# Side-chain chemistry in a minibinder for phosphinothricin N-acetyltransferase

The target is phosphinothricin N-acetyltransferase from Enterobacterales.

Target sequence: MEIFEADERHIMAIQQIYAWHVLNGTGSFETVPPDAAEIGERMRKIQQAGLPWFIAVSDGEVRGFCYLTPYRPRHAYRHTLEDSIYIDPGFQKRGVGSRLLNHVIRWAEQAGFRQLIANVGDSENQGLDCRTSRRRL

Starting binder sequence: QPPKFALVFVREGDKLRIRLYQAGPSGETLEPDPDTGLRKPAPDAELLGAWLIPADDEKALEKAWNASHDISARVIKEAAEAALQ

Computed backbone of the complex, before any changes:
Amino acid sequence: MEIFEADERHIMAIQQIYAWHVLNGTGSFETVPPDAAEIGERMRKIQQAGLPWFIAVSDGEVRGFCYLTPYRPRHAYRHTLEDSIYIDPGFQKRGVGSRLLNHVIRWAEQAGFRQLIANVGDSENQGLDCRTSRRRL
Amino acid sequence: QPPKFALVFVREGDKLRIRLYQAGPSGETLEPDPDTGLRKPAPDAELLGAWLIPADDEKALEKAWNASHDISARVIKEAAEAALQ
Repeated sequence: MEIFEADERHIMAIQQIYAWHVLNGTGSFETVPPDAAEIGERMRKIQQAGLPWFIAVSDGEVRGFCYLTPYRPRHAYRHTLEDSIYIDPGFQKRGVGSRLLNHVIRWAEQAGFRQLIANVGDSENQGLDCRTSRRRL
Repeated sequence: QPPKFALVFVREGDKLRIRLYQAGPSGETLEPDPDTGLRKPAPDAELLGAWLIPADDEKALEKAWNASHDISARVIKEAAEAALQ
């Protein structure tokens, strides 16, 4: 299994994984899955800010992805990032999440960040429900 | 109201410190630490797990990641069961 930085070729696969988690998971507060154009726009915005989107690939298929965002865009928090990780439901508990996490930790350290925060209990548990919070009104 | 969690990673020399927090009544897991420019646990957050692993030990990282998910899943299940009583 290899880790790569995402580009335009991966947007469809990323969207399919994210949409599954929006509809079935607890790791997103969205109630309607964004389409591929919206995912592409979000990815480009993060990458243009100098932050990464990573994908995990095995057997020629994207098995998971993650991206980093600033935890808060203020000077006092310039050393802290938030990590969002989403795994293909067929590949949960197979080390995909930890491989992405390990890569992101190395990247953040080389980039001079001192703290990483990940949300837990989202994409790897079918019984979890975060629908009590809505992202869009 | 579902439980809210944060998993926090900090590099400390050749070690990686990992801590899992659950939000208390405030609904916040973490708050600003102006002394460090980092995030610290909110005053009412509960520490549910703590790991200190070699920074380059991917197997230990996987174990900590899976354990953090197992812990949070149990808390969610218990909260859901309590809400039905």

All structures and effects on binding described here are computational predictions, not measurements.

## The first strand and the third

Introduce alanine 6 to glutamine in the binder's first strand, and the result is a large improvement in predicted binding. Alanine only grazes target Ile117 and Ala118, whereas glutamine rests against Ile117 and hydrogen-bonds to target Asn119. Its length and polar tip appear to suit this mixed surface. The binder also shifts, bringing its Glu28 into a salt bridge with target Arg72, so some benefit may be indirect. This variant becomes the incumbent, the design on which further substitutions are made and against which they are judged.

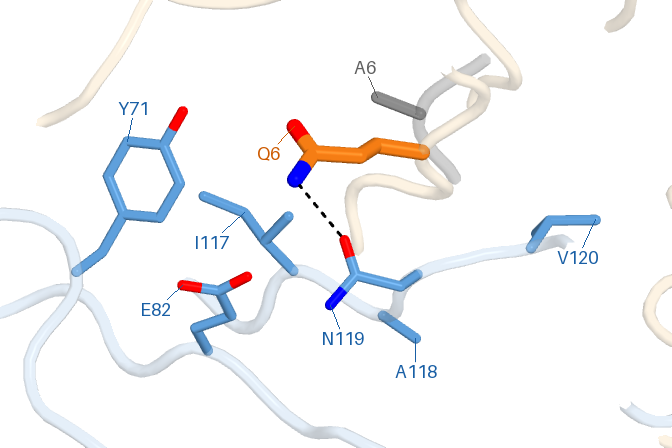
Alanine 6 (gray) to glutamine (orange), with target residues including Ile117, Ala118 and Asn119 in blue. Here and below, any dashes link polar atoms that lie close in one sampled model; the discussion ignores those that don't recur across predictions.

Binding is evaluated for aspartate 33 to tyrosine, in the third strand, which is predicted neither to help nor to hurt. Neither side chain keeps a lasting contact with the target, so the ring apparently finds no surface to cover. The incumbent stays.

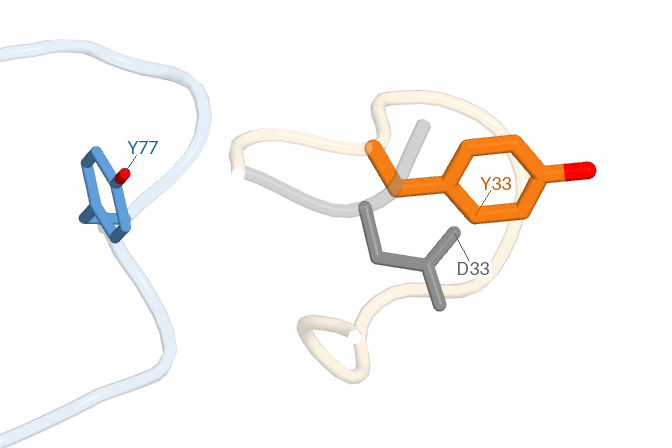
Aspartate 33 to tyrosine, shown with target Tyr77.

## The helix, a loop and the second strand

If proline 34 to phenylalanine in a loop and glutamate 62 to phenylalanine in the helix are introduced together, the predicted verdict is impaired binding. Binder Phe34 reaches target Ala76, where proline had no stable partner, and Phe62 keeps glutamate's contact with target Ser98 while adding Gly95. These small target residues may offer too little shelter for large hydrophobic rings, although the two effects cannot be separated. Neither substitution is kept.

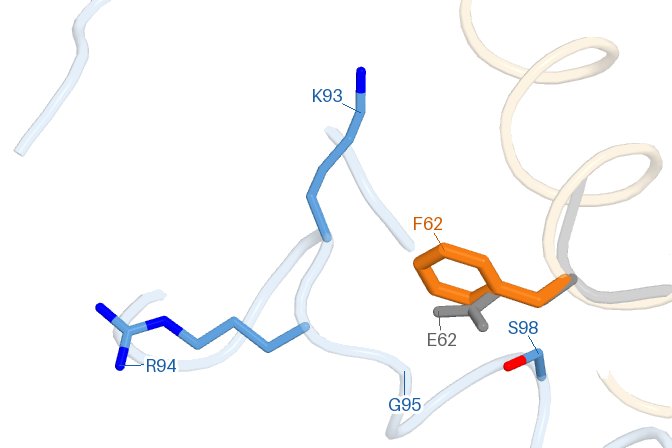
Glutamate 62 to phenylalanine, with target Lys93, Arg94, Gly95 and Ser98.

Change asparagine 66 to serine in the helix, and there is no appreciable shift in computed binding. Asparagine only brushes target Lys93 and Glu124, and the shorter serine holds no persistent contact. Binder Trp65 and His69 lose touch with target Ser123, while binder Glu58 gains a salt bridge to target Arg99. The incumbent retains Asn66.

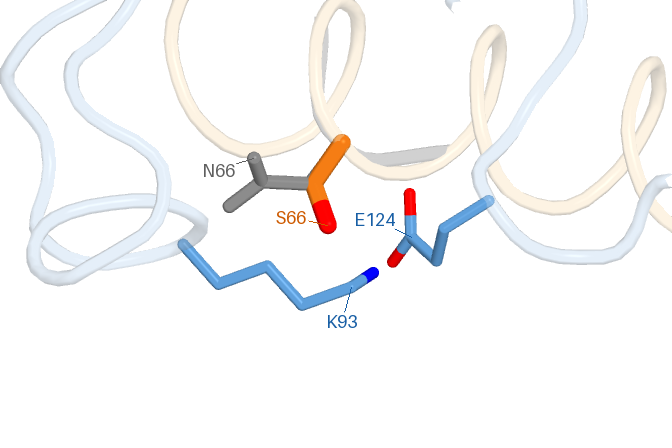
Asparagine 66 to serine, with target Lys93 and Glu124.

Binding is modelled for leucine 20 to isoleucine, in the second strand, which weakens it. Both isomers lie against target Val120. Binder His69 loses target Ser123, but that also happens without penalty in the preceding variant, so the contacts do not explain the decline. Branching closer to the backbone may fit less well here. Leu20 stays.

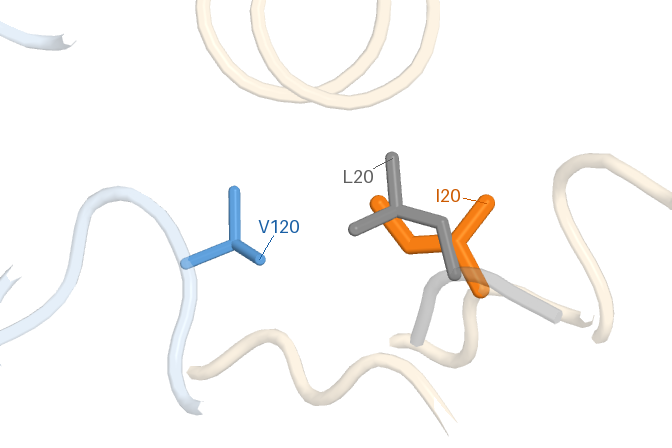
Leucine 20 to isoleucine, beside target Val120.

## The hydrophobic patch and the fourth strand

If phenylalanine 9 to tryptophan in the first strand is combined with leucine 38 to glutamine in the fourth, predicted binding is impaired. Tryptophan preserves phenylalanine's contacts with the target's hydrophobic Leu101, Ile105 and Leu116, including the backbone hydrogen bond to Leu116, and adds Ala118. Glutamine, however, gives up leucine's contacts with target Arg114 and Gln115, and neighbouring binder Arg39 loses its backbone hydrogen bond to Gln115. A loosened fourth strand is a plausible cause, though the larger ring may also contribute. Both substitutions are discarded.

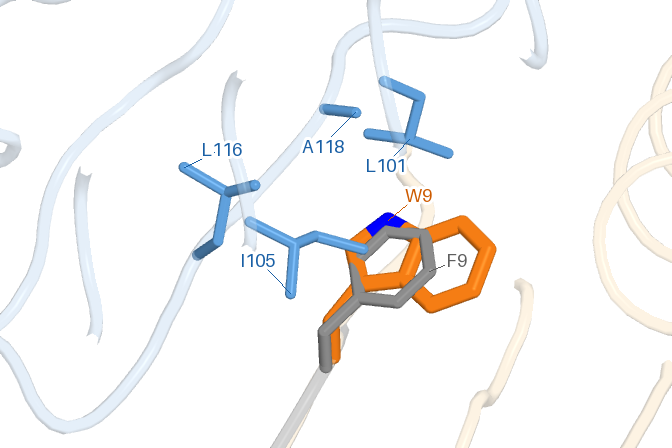
Phenylalanine 9 to tryptophan, with target Leu101, Ile105, Leu116 and Ala118.

Introduce phenylalanine 9 to methionine alone, and expected binding stays about the same. Methionine retains target Leu101 and Leu116 and the backbone hydrogen bond, trading target Ile105 for Ala118. A flexible hydrophobic chain thus seems able to stand in for the ring. With no advantage to the change, the incumbent keeps Phe9.

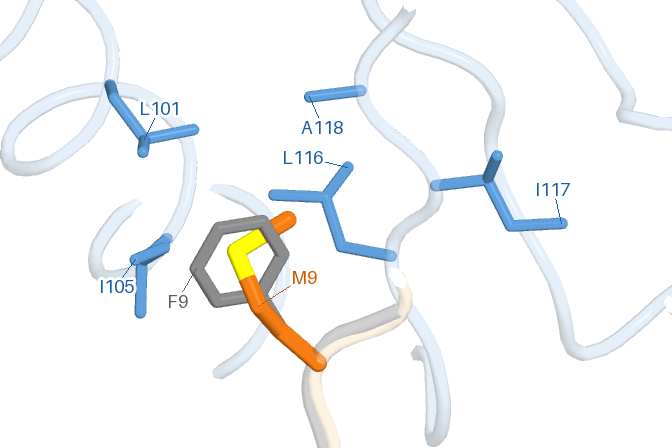
Phenylalanine 9 to methionine, with target Leu101, Ile105, Leu116 and Ala118.

Binding is evaluated for arginine 39 to methionine, in the fourth strand, which is predicted to help. Like arginine, methionine lies against target Tyr71, Tyr77 and Thr80 and makes a backbone hydrogen bond to Gln115, though it no longer nestles against that residue. An uncharged chain may be less costly to bury beside the tyrosines. The binder also moves, so that its Gln6 hydrogen-bonds to target Tyr71 and its Val8 meets target Ile117, while its Trp65 loses some contacts. This variant becomes the incumbent.

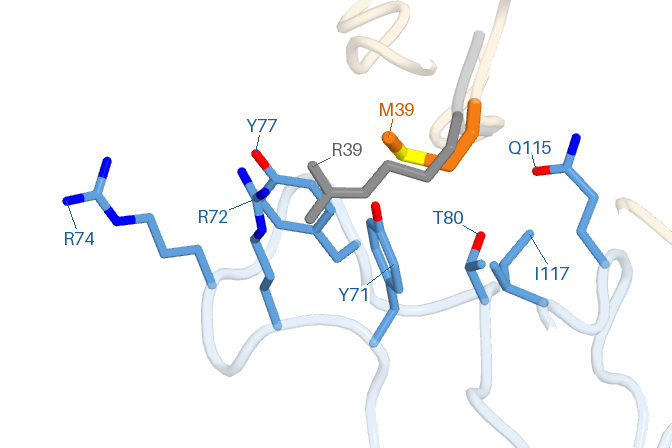
Arginine 39 to methionine, with target Tyr71, Tyr77, Thr80 and Gln115.

## The paired strand and the adjoining helix

If serine 72 to phenylalanine is introduced in the helix, the computed verdict is essentially no change in binding. Serine scarcely reaches target Val120, while the ring covers both Val120 and Gly121. Losses elsewhere, including the contact of binder Leu16 with target Ile105, may offset this gain. The incumbent stands.

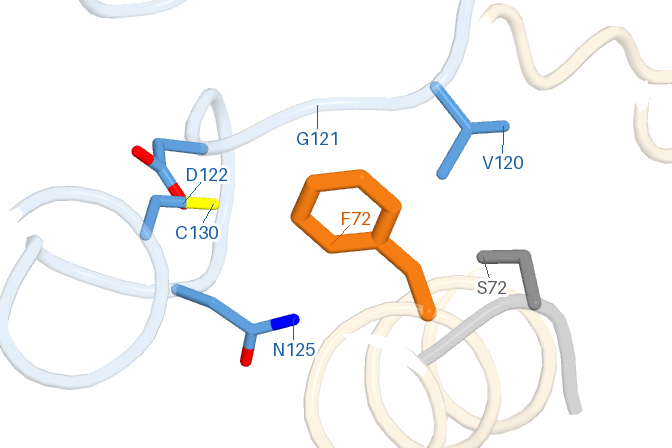
Serine 72 to phenylalanine, with target Val120, Gly121 and nearby residues.

Combine leucine 7 to phenylalanine with phenylalanine 9 to tyrosine, both in the first strand, and the result is a steep decline in predicted binding. Their backbone hydrogen bonds to target Ala118 and Leu116 survive. Binder Phe7 keeps target Val120 and adds packing against Leu101 and Ala118, and Tyr9 touches the same residues as before. Elsewhere, binder Gln6 loses its hydrogen bond to target Tyr71. Crowding at position 7 or a hydroxyl in the hydrophobic patch could be responsible, but neither is isolated. The pair is dropped.

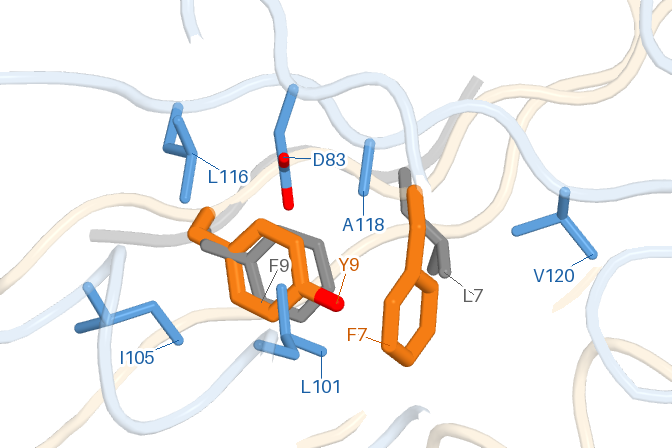
Leucine 7 to phenylalanine and phenylalanine 9 to tyrosine, with target Leu101, Ile105, Leu116, Ala118 and Val120.

Binding is computed for valine 8 to leucine, which neither helps nor hurts. Side chains alternate along a strand, so this one faces away from binder positions 7 and 9. Valine contacts target Ile117 and leucine contacts target Gln115 instead, an apparently even exchange. Val8 is retained.

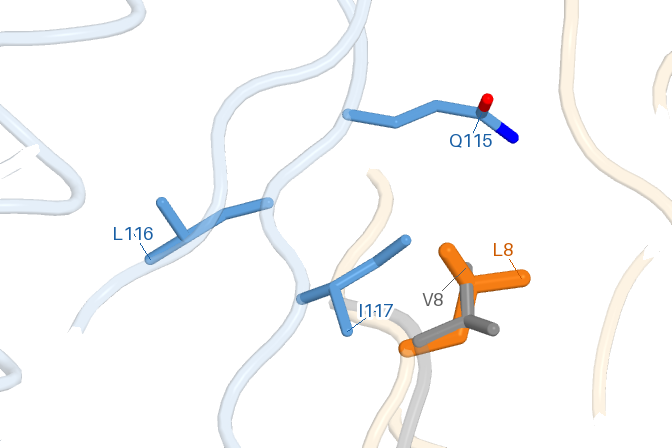
Valine 8 to leucine, with target Gln115, Leu116 and Ile117.

If leucine 7 to phenylalanine is paired with leucine 61 to methionine in the helix, the prediction is severely impaired binding. Binder Phe7 again keeps the backbone bond to target Ala118 and the contact with Val120. Methionine holds target Leu101 but exchanges Asn102 and Ile105 for Ser98, and the binder shifts, breaking its Glu28 salt bridge to target Arg72. Both variants containing Phe7 fare very poorly, which casts suspicion on that ring, though it is never tested alone. The incumbent is unchanged.

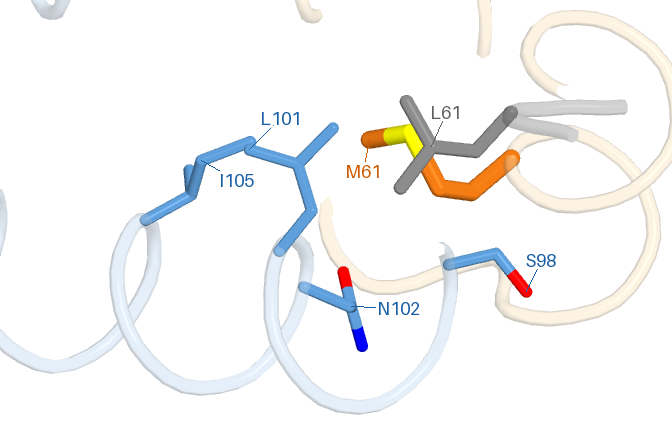
Leucine 61 to methionine, with target Ser98, Leu101, Asn102 and Ile105.

## The second strand and the charged periphery

Change leucine 20 to tyrosine in the second strand, and modelled binding shows no real shift. In the incumbent, leucine now only skims target Val120, and tyrosine makes fuller contact with it. Tolerance of this larger residue suggests that isoleucine's earlier penalty reflects shape more than size. The substitution is not carried forward.

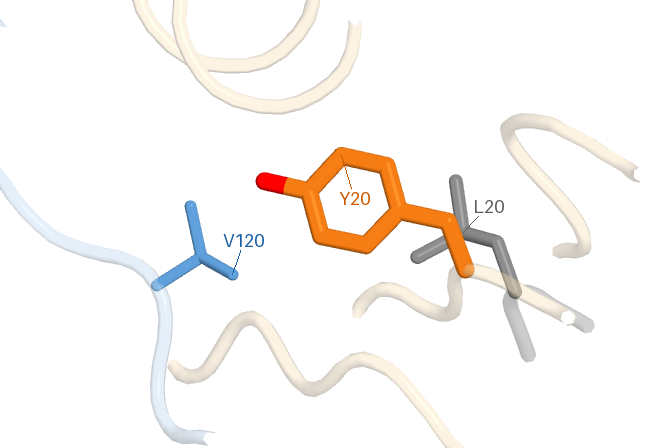
Leucine 20 to tyrosine, beside target Val120.

Binding is evaluated for aspartate 56 to serine, in the loop before the helix, which is predicted to be neutral. Aspartate hydrogen-bonds to target Asn102 and forms a salt bridge with Arg106, whereas serine has only a glancing contact with that arginine. These polar interactions may be worth little in competition with water, or a new salt bridge from binder Asp70 to target Lys93 may compensate. Asp56 stays.

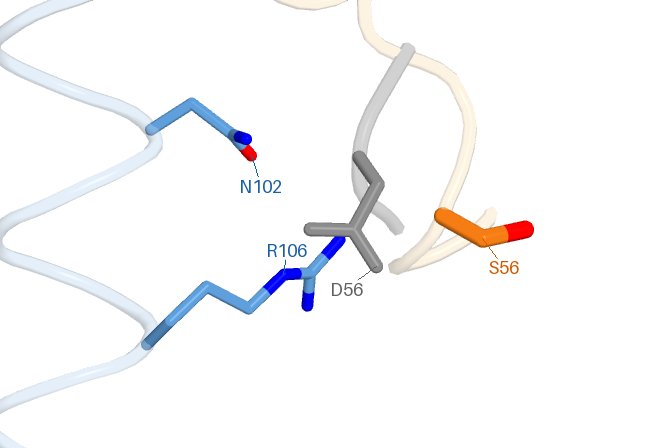
Aspartate 56 to serine, with target Asn102 and Arg106.

If proline 34 to glutamate in a loop and glycine 37 to glutamate in the fourth strand are introduced, the predicted verdict is improved binding. Position 34 has no lasting target contact before or after. Glycine only brushes target Ala76, Arg78 and His79, but Glu37 forms a salt bridge with Arg78. This charge pairing is an attractive explanation, although the substitutions are not tested separately and the binder also shifts, setting its Leu30 against target Tyr71 and its Trp65 against target Gly97 and Ser123. Both glutamates enter the incumbent.

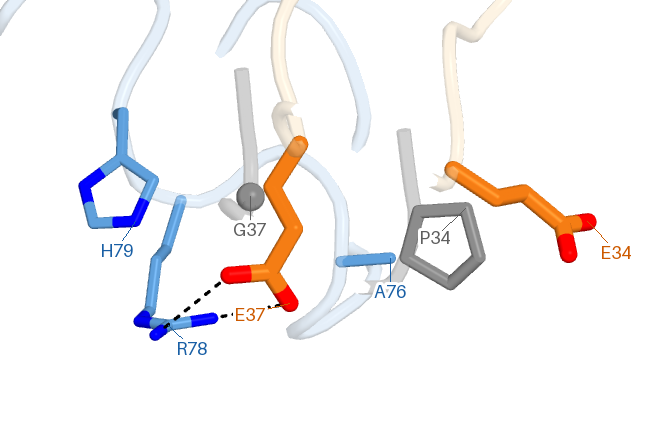
Proline 34 to glutamate and glycine 37 to glutamate, with target Ala76, Arg78 and His79.

Introduce glutamine 1 to methionine at the amino terminus with glutamate 58 to arginine in the helix, and predicted binding falls sharply. Neither residue at position 1 engages the target consistently. At position 58, glutamate's hydrogen bond to target Asn102 is lost, and arginine pairs with target Glu109 while approaching the positively charged Arg106. The binder shifts, its Leu7 and Leu20 leave target Val120, and its Glu28 parts from target Arg72. Repulsion and displacement plausibly outweigh the new salt bridge, though a role for Met1 cannot be excluded. Neither substitution is kept.

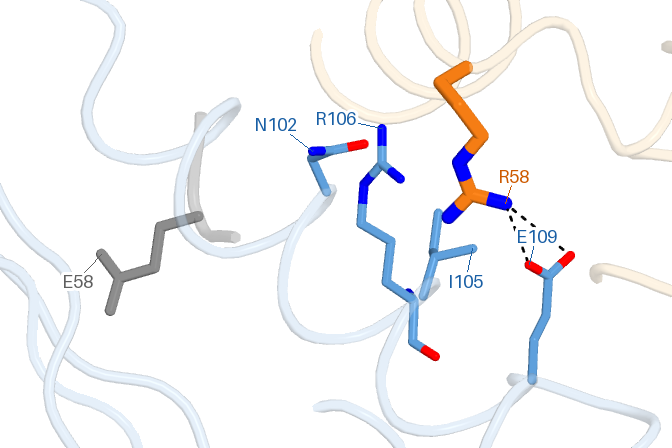
Glutamate 58 to arginine, with the old binder overlaid on the new pose and target Asn102, Ile105, Arg106 and Glu109 drawn.

## The whole interface

The best design overall carries alanine 6 to glutamine, proline 34 to glutamate, glycine 37 to glutamate and arginine 39 to methionine. It is predicted to bind far better than the starting design, and its interface is modelled with confidence.

Final binder sequence: QPPKFQLVFVREGDKLRIRLYQAGPSGETLEPDEDTELMKPAPDAELLGAWLIPADDEKALEKAWNASHDISARVIKEAAEAALQ

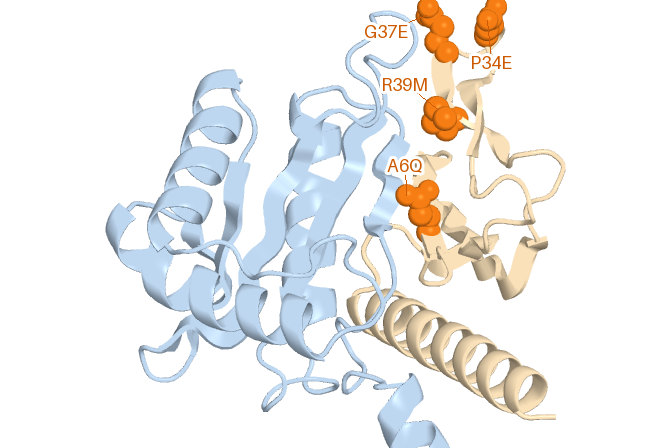
The final complex, with the target in pale blue, the binder in pale orange and side chains that differ from the start as orange spheres.

The predictions favor a binder whose Phe5, Leu7 and Phe9 pair through the backbone with target Val120, Ala118 and Leu116. Along this strand they favor glutamine at position 6 to reach target Tyr71 and Asn119, leucine at 7, and phenylalanine or methionine at 9. In the fourth strand, the preferred combination is glutamate at 37 facing target Arg78, leucine at 38 and uncharged methionine at 39. The binder's helix contributes Glu58 against target Asn102 and hydrophobic Leu61 and Trp65 around target Leu101, while binder Arg11 and Glu28 pair with target Glu109 and Arg72.

The predictions disfavor isoleucine at binder position 20. On the less certain evidence of paired substitutions, they also argue against phenylalanine at 7, 34 or 62, tyrosine or tryptophan at 9, glutamine at 38, arginine at 58 and methionine at 61. Added aromatic bulk brings no computed gain in any variant, and the improvements instead accompany side chains whose polarity and charge match the surface they face.